Side-chain swaps in a minibinder against a plasmid activator protein

The target is the plasmid replication, integration and excision activator from Microbacteriaceae, possibly one domain of it: MPVKKTGLPVISETYFGGPAYAVGEVEQLMEFENGQAVKQQHDPRTNKPMWTVRVFDADPEAPKGQGEVTVKIVSATHPTLPPELPGLPFRPVIFDDLVVVPYVKEGAGRPRVAYSLRAGGIRPAIVKKAGDS

The starting design is an 83-residue minibinder: SEEELLEMEAELRRQEEIMDEMNADIKRNEARLRELKAQPDSADNREEIRRLKRLLYRQYRNALREYKKYQRDLDRYRRARAQ

Predicted starting complex, target first:
């Protein structure tokens, strides 16, 4: 019997229009109780730990007004980011097994559909070197 | 022409200086954010953290836009030089 999967698989380079530009560090995706982080969340499908990476979209037509998205990584081990580009705060990456996951966002008004990003891995992207003539 | 190539080189250097300045500002704000997060929780502290996060998000977007523009201009220069 086929198992129906949630989320829409996408290719990382297609979704981001090239490399995804990560900033900062990989963080554990924490569960909170009474405003305090208590433990790292695990993906209910795989029971693997979950992590987060902050990414800025290079496309100036990116979704509304922010240009930053958070990608959740499902990985048994701590994902590793490449170093920052020389003189810039960006770490160029490609996400493995990237999916767009719909969810219902509860708010003060009526509920609406929102989207989150989940990946099974992360690897360095190749970018052009500055200063090459 | 040689004159056009020199003008392109000057513009690329100017863009590199702009990106360096943007990154320096970003690093200062990142350091301030780390400093605030190390302090005891308070309403004023949380407000400043939120303000810095919003500022940093705008700065990252602006820096990335400039970087992508620089890459396009660099590609144009390389093609012109190869002729």
């Amino acid at each position: 019997m086929p198992v129906k999967k949630t989320g829409l698989p996408v290719i990382s380079e297609t979704y981001f229009g090239g490399p995804a530009y990560a900033v900062g560090e990989v963080e554990q995706l924490m569960e909170f109780e009474n405003g305090q982080a208590v433990k790292q969340q695990h993906d209910p499908r795989t029971n693997k730990p979950m992590w987060t990476v902050r990414v800025f979209d290079a496309d100036p037509e990116a979704p509304k007004g922010q240009g930053e998205v958070t990608v959740k990584i499902v990985s048994a081990t701590h994902p590793t980011l490449p170093p920052e580009l020389p003189g810039l705060p960006f770490r160029p990456v490609i996400f493995d097994d990237l999916v767009v996951v719909p969810y219902v966002k509860e708010g003060a008004g009526r509920p609406r559909v929102a989207y989150s990003l989940r990946a099974g891995g992360i690897r360095p992207a190749i970018v052009k070197k500055a200063g090459d003539s | 022409s040689e004159e056009e190539l020199l003008e392109m080189e000057a513009e690329l250097r100017r863009q590199e200086e702009i990106m360096d300045e943007m990154n320096a500002d970003i690093k200062r704000n990142e350091a301030r954010l780390r400093e605030l997060k190390a302090q005891p929780d308070s309403a004023d502290n949380r407000e400043e953290i939120r303000r810095l996060k919003r500022l940093l998000y705008r700065q990252y977007r602006n820096a990335l836009r400039e970087y992508k523009k620089y890459q396009r201009d660099l590609d144009r220069y390389r093609r012109a030089r190869a002729q």

The site combines target strand residues Tyr21, Arg54, Phe56 and Glu68 with nearby loops, notably Val23 to Glu27, Asp57 to Pro60 and Glu84 to Phe90. The binder meets it with two helices. Initially, helix 1 lies along the target's Gly87, Leu88 and Pro89, while helix 2 covers Phe56, Phe90 and their neighbors. All structures and binding outcomes here come from computer prediction, and none has been measured in the lab.

Each step makes one swap in the best design so far and is compared with that design.

1. Lys27Ser reduces predicted binding. The binder's Lys27, in helix 1, forms a salt bridge with the target's Glu84, and with serine the model cannot place the binder reliably. A short, neutral side chain probably cannot replace that charge pairing, so Lys27 stays.

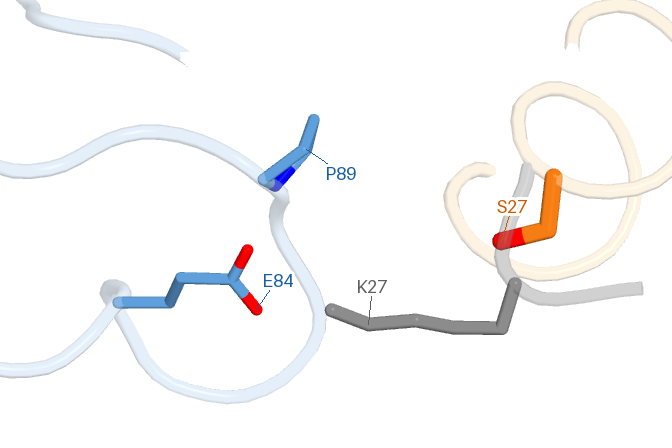
Lys27Ser near target Glu84 and Pro89, with the old side chain in gray, the new one in orange and target residues in blue. These views use one predicted model apiece and draw its polar contacts as dashes; the text counts only contacts that most of the models share.

2. Arg78Tyr leaves predicted binding essentially unchanged. This position is near the end of helix 2, where arginine only grazes the target's Lys129 and Asp132. Tyrosine rests against Asp132, but such a peripheral contact seems to add little, and the swap is not kept.

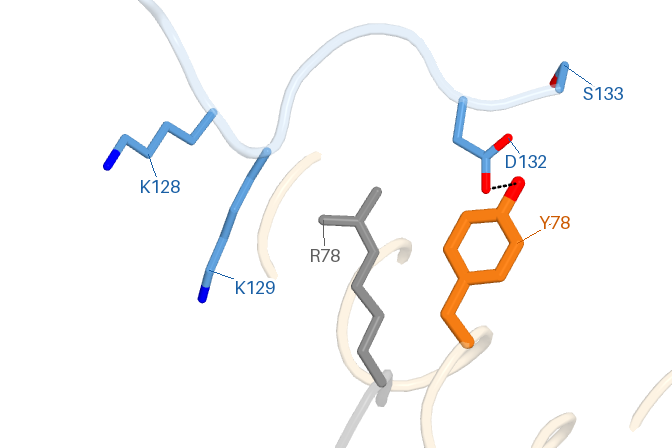
Arg78Tyr beside target Lys128, Lys129, Asp132 and Ser133.

3. With Lys27Arg, predicted affinity is about the same. Arginine preserves the salt bridge to the target's Glu84 and also leans on Pro89. Taken with the serine result, this suggests that the position needs a long, positive side chain and that either one serves. The design retains lysine.

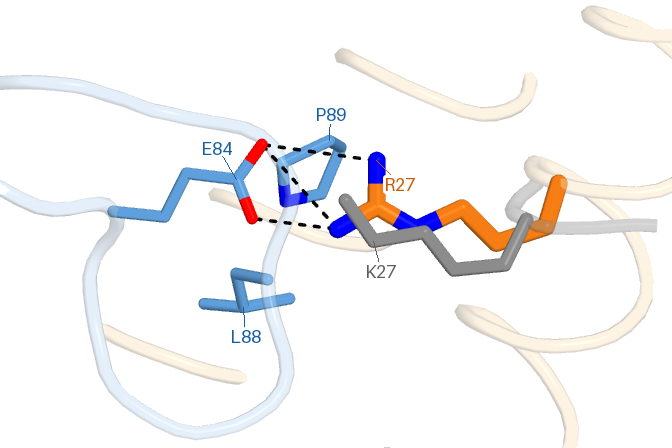
Lys27Arg with target Glu84, Leu88 and Pro89.

4. Ile26Val gives a predicted gain. Both side chains sit against the target's Pro89 from helix 1, but the binder shifts with the smaller valine. Its Glu30 now hydrogen bonds to the backbone of target Gly24, and its Lys37 pairs with target Glu27, although Lys37 also nears the positive Arg54. Binder Leu64 loses touch with target Tyr21, as does binder Tyr67 with Leu85. Trimming a methylene group may let the helices settle more favorably while keeping a nonpolar contact with the proline. Val26 is carried forward.

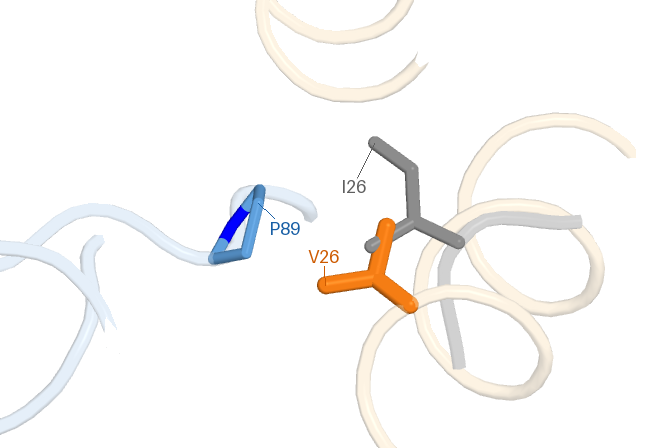
Ile26Val against target Pro89.

5. Predicted affinity decreases with Gln71Met. The helix 2 glutamine has no consistent contact with the target, and methionine merely brushes the target's Ala130. These contacts do not account for the decrease, and Gln71 stays.

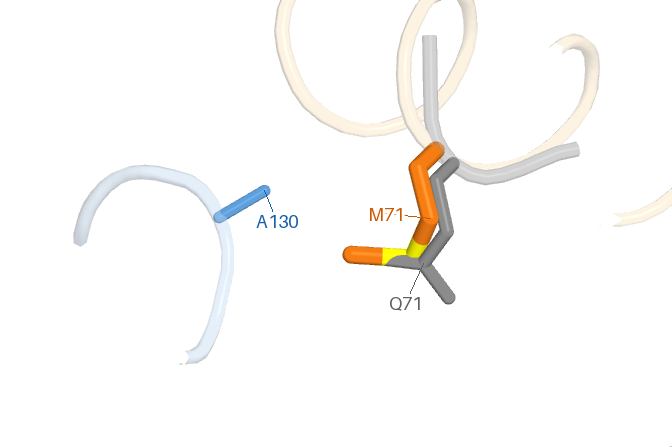
Gln71Met near target Ala130.

6. Tyr67Ile causes a large predicted loss. The tyrosine on helix 2 lies against the target's Leu88, whereas the isoleucine variant has no dependable bound position. Isoleucine is hydrophobic, but it is shorter and branches near the backbone, so it probably cannot cover the loop as a flat ring does. The swap is dropped.

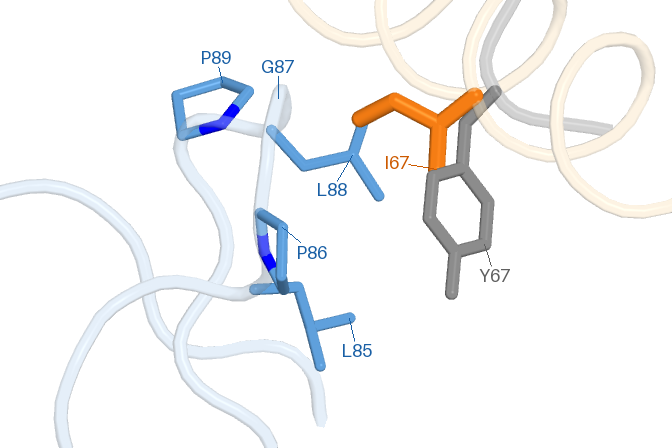
Tyr67Ile, with the variant laid onto the earlier design's pose, beside target Leu85 to Pro89.

7. Met19Leu reduces predicted binding. In the best design so far, this helix 1 methionine makes only glancing contact with the target's Gly87, and leucine does the same. The contacts offer no explanation for the difference. Met19 remains.

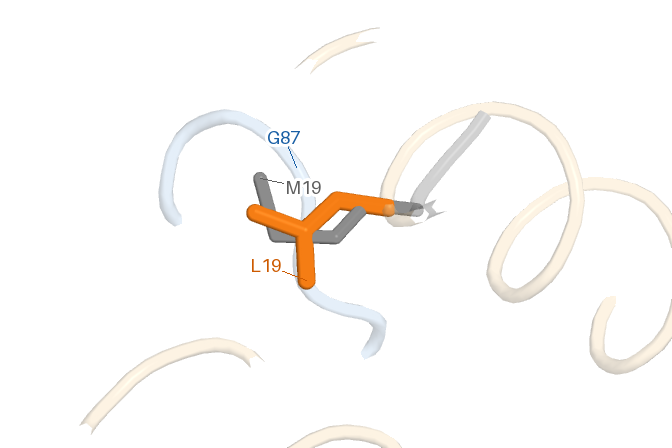
Met19Leu near target Gly87.

8. Val26Ser brings a predicted loss. Valine presses on the target's Pro89, and with serine the model no longer settles on a binding arrangement. A small hydroxyl side chain is likely a poor partner for the nonpolar proline ring. The position appears to prefer a compact hydrophobic group, since valine does better than both isoleucine and serine, and Val26 is retained.

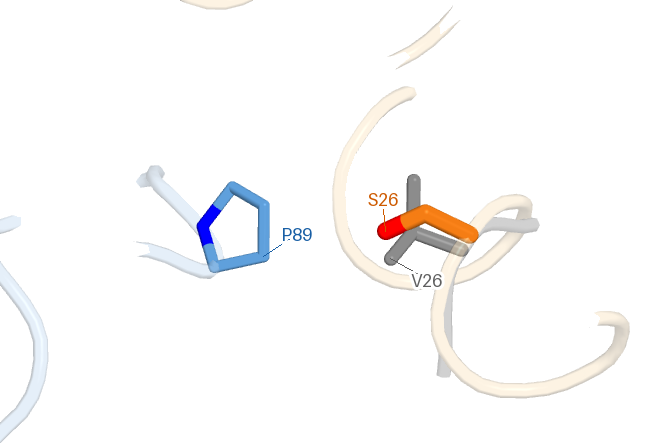
Val26Ser against target Pro89.

9. Predicted affinity decreases sharply with Leu33Ile. The helix 1 leucine hardly reaches the target's Arg54, yet the isoleucine variant cannot be docked with confidence. So faint a contact does not explain the result. Branching next to the backbone might disturb the helix or its fit against helix 2, but that is a guess. Leu33 stays.

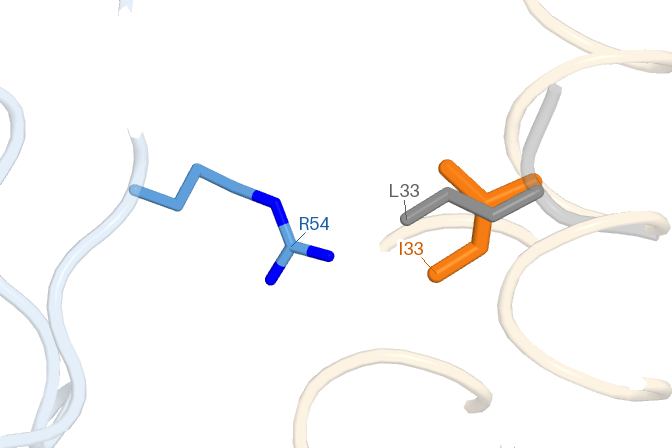
Leu33Ile, with the variant laid onto the earlier design's pose, near target Arg54.

10. Tyr60Phe reduces predicted binding. The binder's Tyr60, on helix 2, nestles among the target's Val23, Phe56, Pro89 and Phe90 and hydrogen bonds to Arg54. Phenylalanine keeps the nonpolar contacts but cannot make that bond. The binder also moves, separating its Glu30, Lys37 and Ala63 from target Gly24, Glu27 and Pro89, respectively. The hydroxyl seems to help hold the ring and the binder in position, so tyrosine is kept.

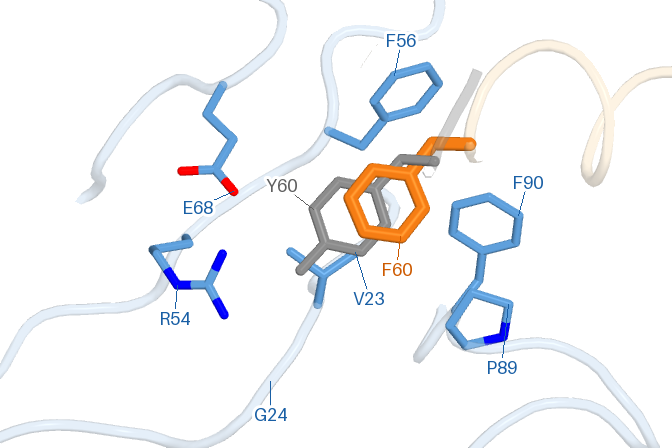
Tyr60Phe among target Val23, Gly24, Arg54, Phe56, Glu68, Pro89 and Phe90.

11. Arg34Gln produces a large predicted loss. The helix 1 arginine lies against the target's Glu25, and glutamine leaves the binder's placement uncertain. Although the original contact is not a salt bridge, a long, positive side chain plausibly suits a loop carrying both Glu25 and Glu27. Arg34 remains.

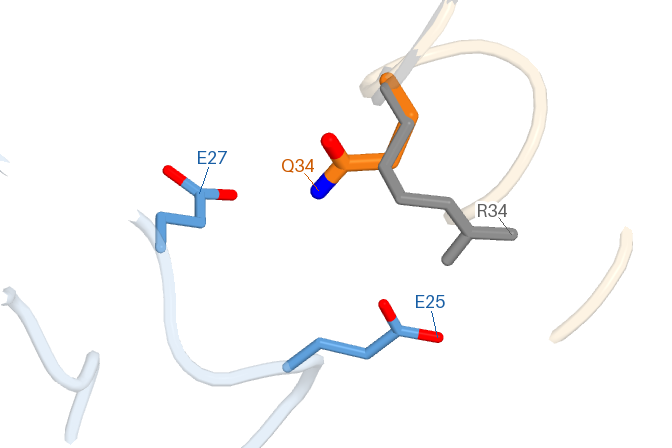
Arg34Gln, with the variant laid onto the earlier design's pose, beside target Glu25 and Glu27.

12. With Tyr67Val, predicted binding is greatly reduced. As with isoleucine, replacing the ring that rests on the target's Leu88 leaves no trustworthy model of the complex. Both results suggest that a short, branched hydrophobic side chain lacks the reach or breadth needed here. Tyr67 stays.

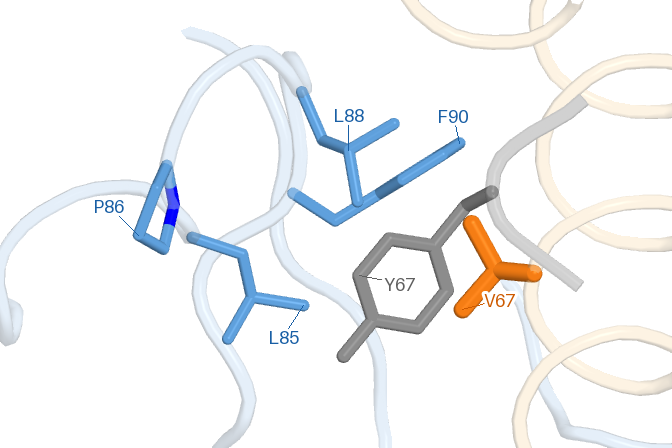
Tyr67Val beside target Leu85, Pro86, Leu88 and Phe90.

13. Ala63Leu produces a large predicted gain. From helix 2, alanine reaches only the target's Pro89, while leucine fits against Leu88, Pro89 and Phe90 together. The binder shifts, so its Leu64 regains target Tyr21 and its Tyr57 moves from target Gly67 to Glu68. Binder Lys37 leaves the like-charged Arg54, but binder Glu30 loses its bond to Gly24 and approaches the negative Glu84. Leucine probably fills space along the hydrophobic loop that alanine leaves empty, outweighing those costs. It is carried forward.

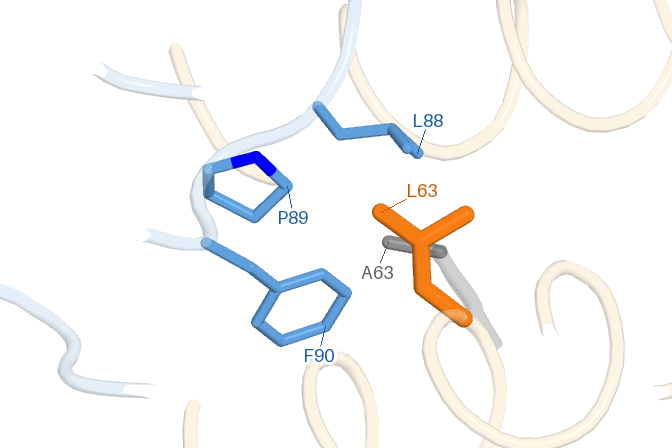
Ala63Leu against target Leu88, Pro89 and Phe90.

14. Predicted affinity increases with Leu64Phe. On helix 2, leucine touches the target's Tyr21, Phe56, Pro60 and Phe90, and phenylalanine gives up Pro60 while keeping the aromatic partners. Elsewhere, binder Lys37 and Lys53 form salt bridges with target Glu25 and Glu27, respectively. Binder Tyr57 trades target Phe56 and Glu68 for Val23, and binder Asn23 stops packing against Gly87. A nonpolar ring likely fits the aromatic cluster better, and the new charge pairs may contribute. Phe64 joins the best design so far.

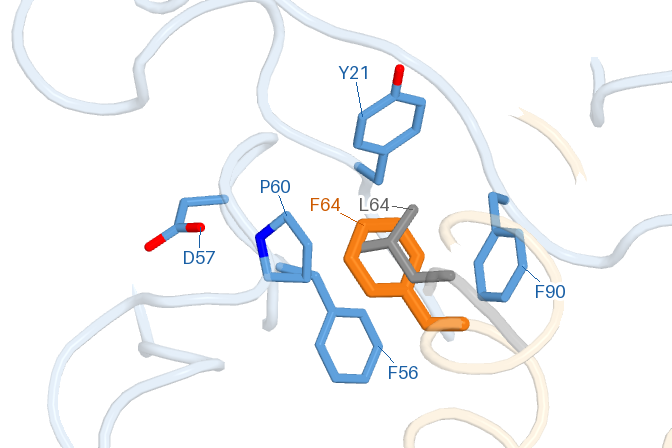
Leu64Phe among target Tyr21, Phe56, Asp57, Pro60 and Phe90.

15. Phe64Tyr reduces predicted binding. Tyrosine keeps the same aromatic neighbors and also reaches the target's Ala58, but the binder shifts. The salt bridges from its Lys37 and Lys53 break, and Lys37 again approaches target Arg54. Binder Tyr57 slides from target Val23 to Gly67, and binder Asn23 settles back against Gly87. The added hydroxyl gains no hydrogen bond and may be awkward in this largely nonpolar spot. Phe64 stays.

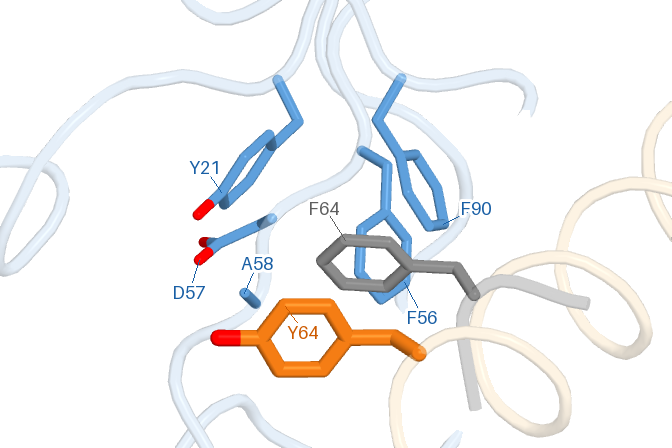
Phe64Tyr among target Tyr21, Phe56, Asp57, Ala58 and Phe90.

16. Predicted affinity decreases steeply with Tyr60Ile. Tyrosine now spans the target's Val23, Gly24, Phe56 and Pro89, while isoleucine reaches only Val23 and Phe56. Binder Lys37 and Arg61 lose their salt bridges to target Glu25 and Glu68, and binder Tyr57 moves from Val23 to Glu68. Since phenylalanine also falls short, the position seems to need tyrosine's full shape, with the ring bridging the two target loops. Tyr60 is retained.

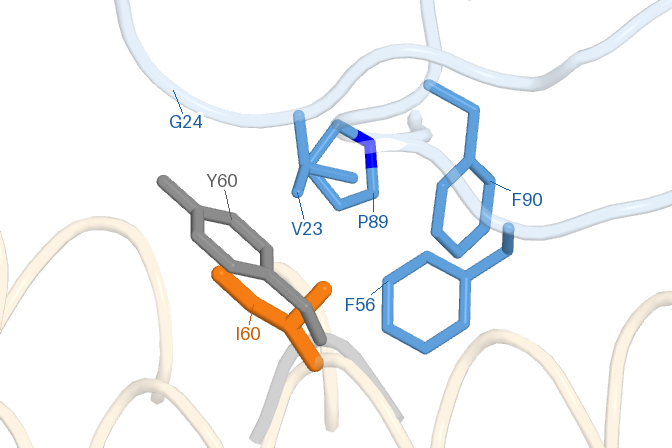
Tyr60Ile among target Val23, Gly24, Phe56, Pro89 and Phe90.

The best design overall is Ile26Val + Ala63Leu + Leu64Phe, with a confidently modelled interface and greatly improved predicted binding over the start: SEEELLEMEAELRRQEEIMDEMNADVKRNEARLRELKAQPDSADNREEIRRLKRLLYRQYRNLFREYKKYQRDLDRYRRARAQ

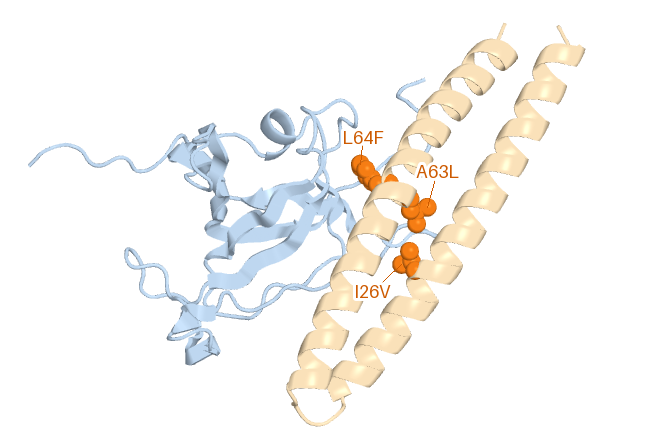
The whole final complex, with the target in pale blue, the binder in pale orange and side chains that differ from the start as orange spheres.

For this target, the predictions favor a closely fitted hydrophobic center supplied mainly by helix 2. Binder position 63 does best with leucine against the target's Leu88, Pro89 and Phe90, and position 64 with phenylalanine among Tyr21, Phe56 and Phe90. Tyrosines are favored at 60, spanning target Val23 to Pro89, and at 67, covering the Leu88 loop. On helix 1, position 26 prefers a compact, nonpolar valine against target Pro89.

Around that center, the predictions favor positive side chains facing the target's glutamates: lysine or arginine at binder position 27 for Glu84, and arginine at 34 near Glu25. Binder Lys37, Lys53 and Arg61 also pair with target Glu25, Glu27 and Glu68 in the final model, though none is tested by a swap of its own.

The changes to avoid, by these predictions, are short branched replacements for Tyr60 or Tyr67, removing the hydroxyl at 60, adding one at 64, and serine at 26 or 27. Swaps at the fringe bring no predicted gain, and the losses at binder Met19, Leu33 and Gln71 show that a residue with little target contact is not necessarily free to change.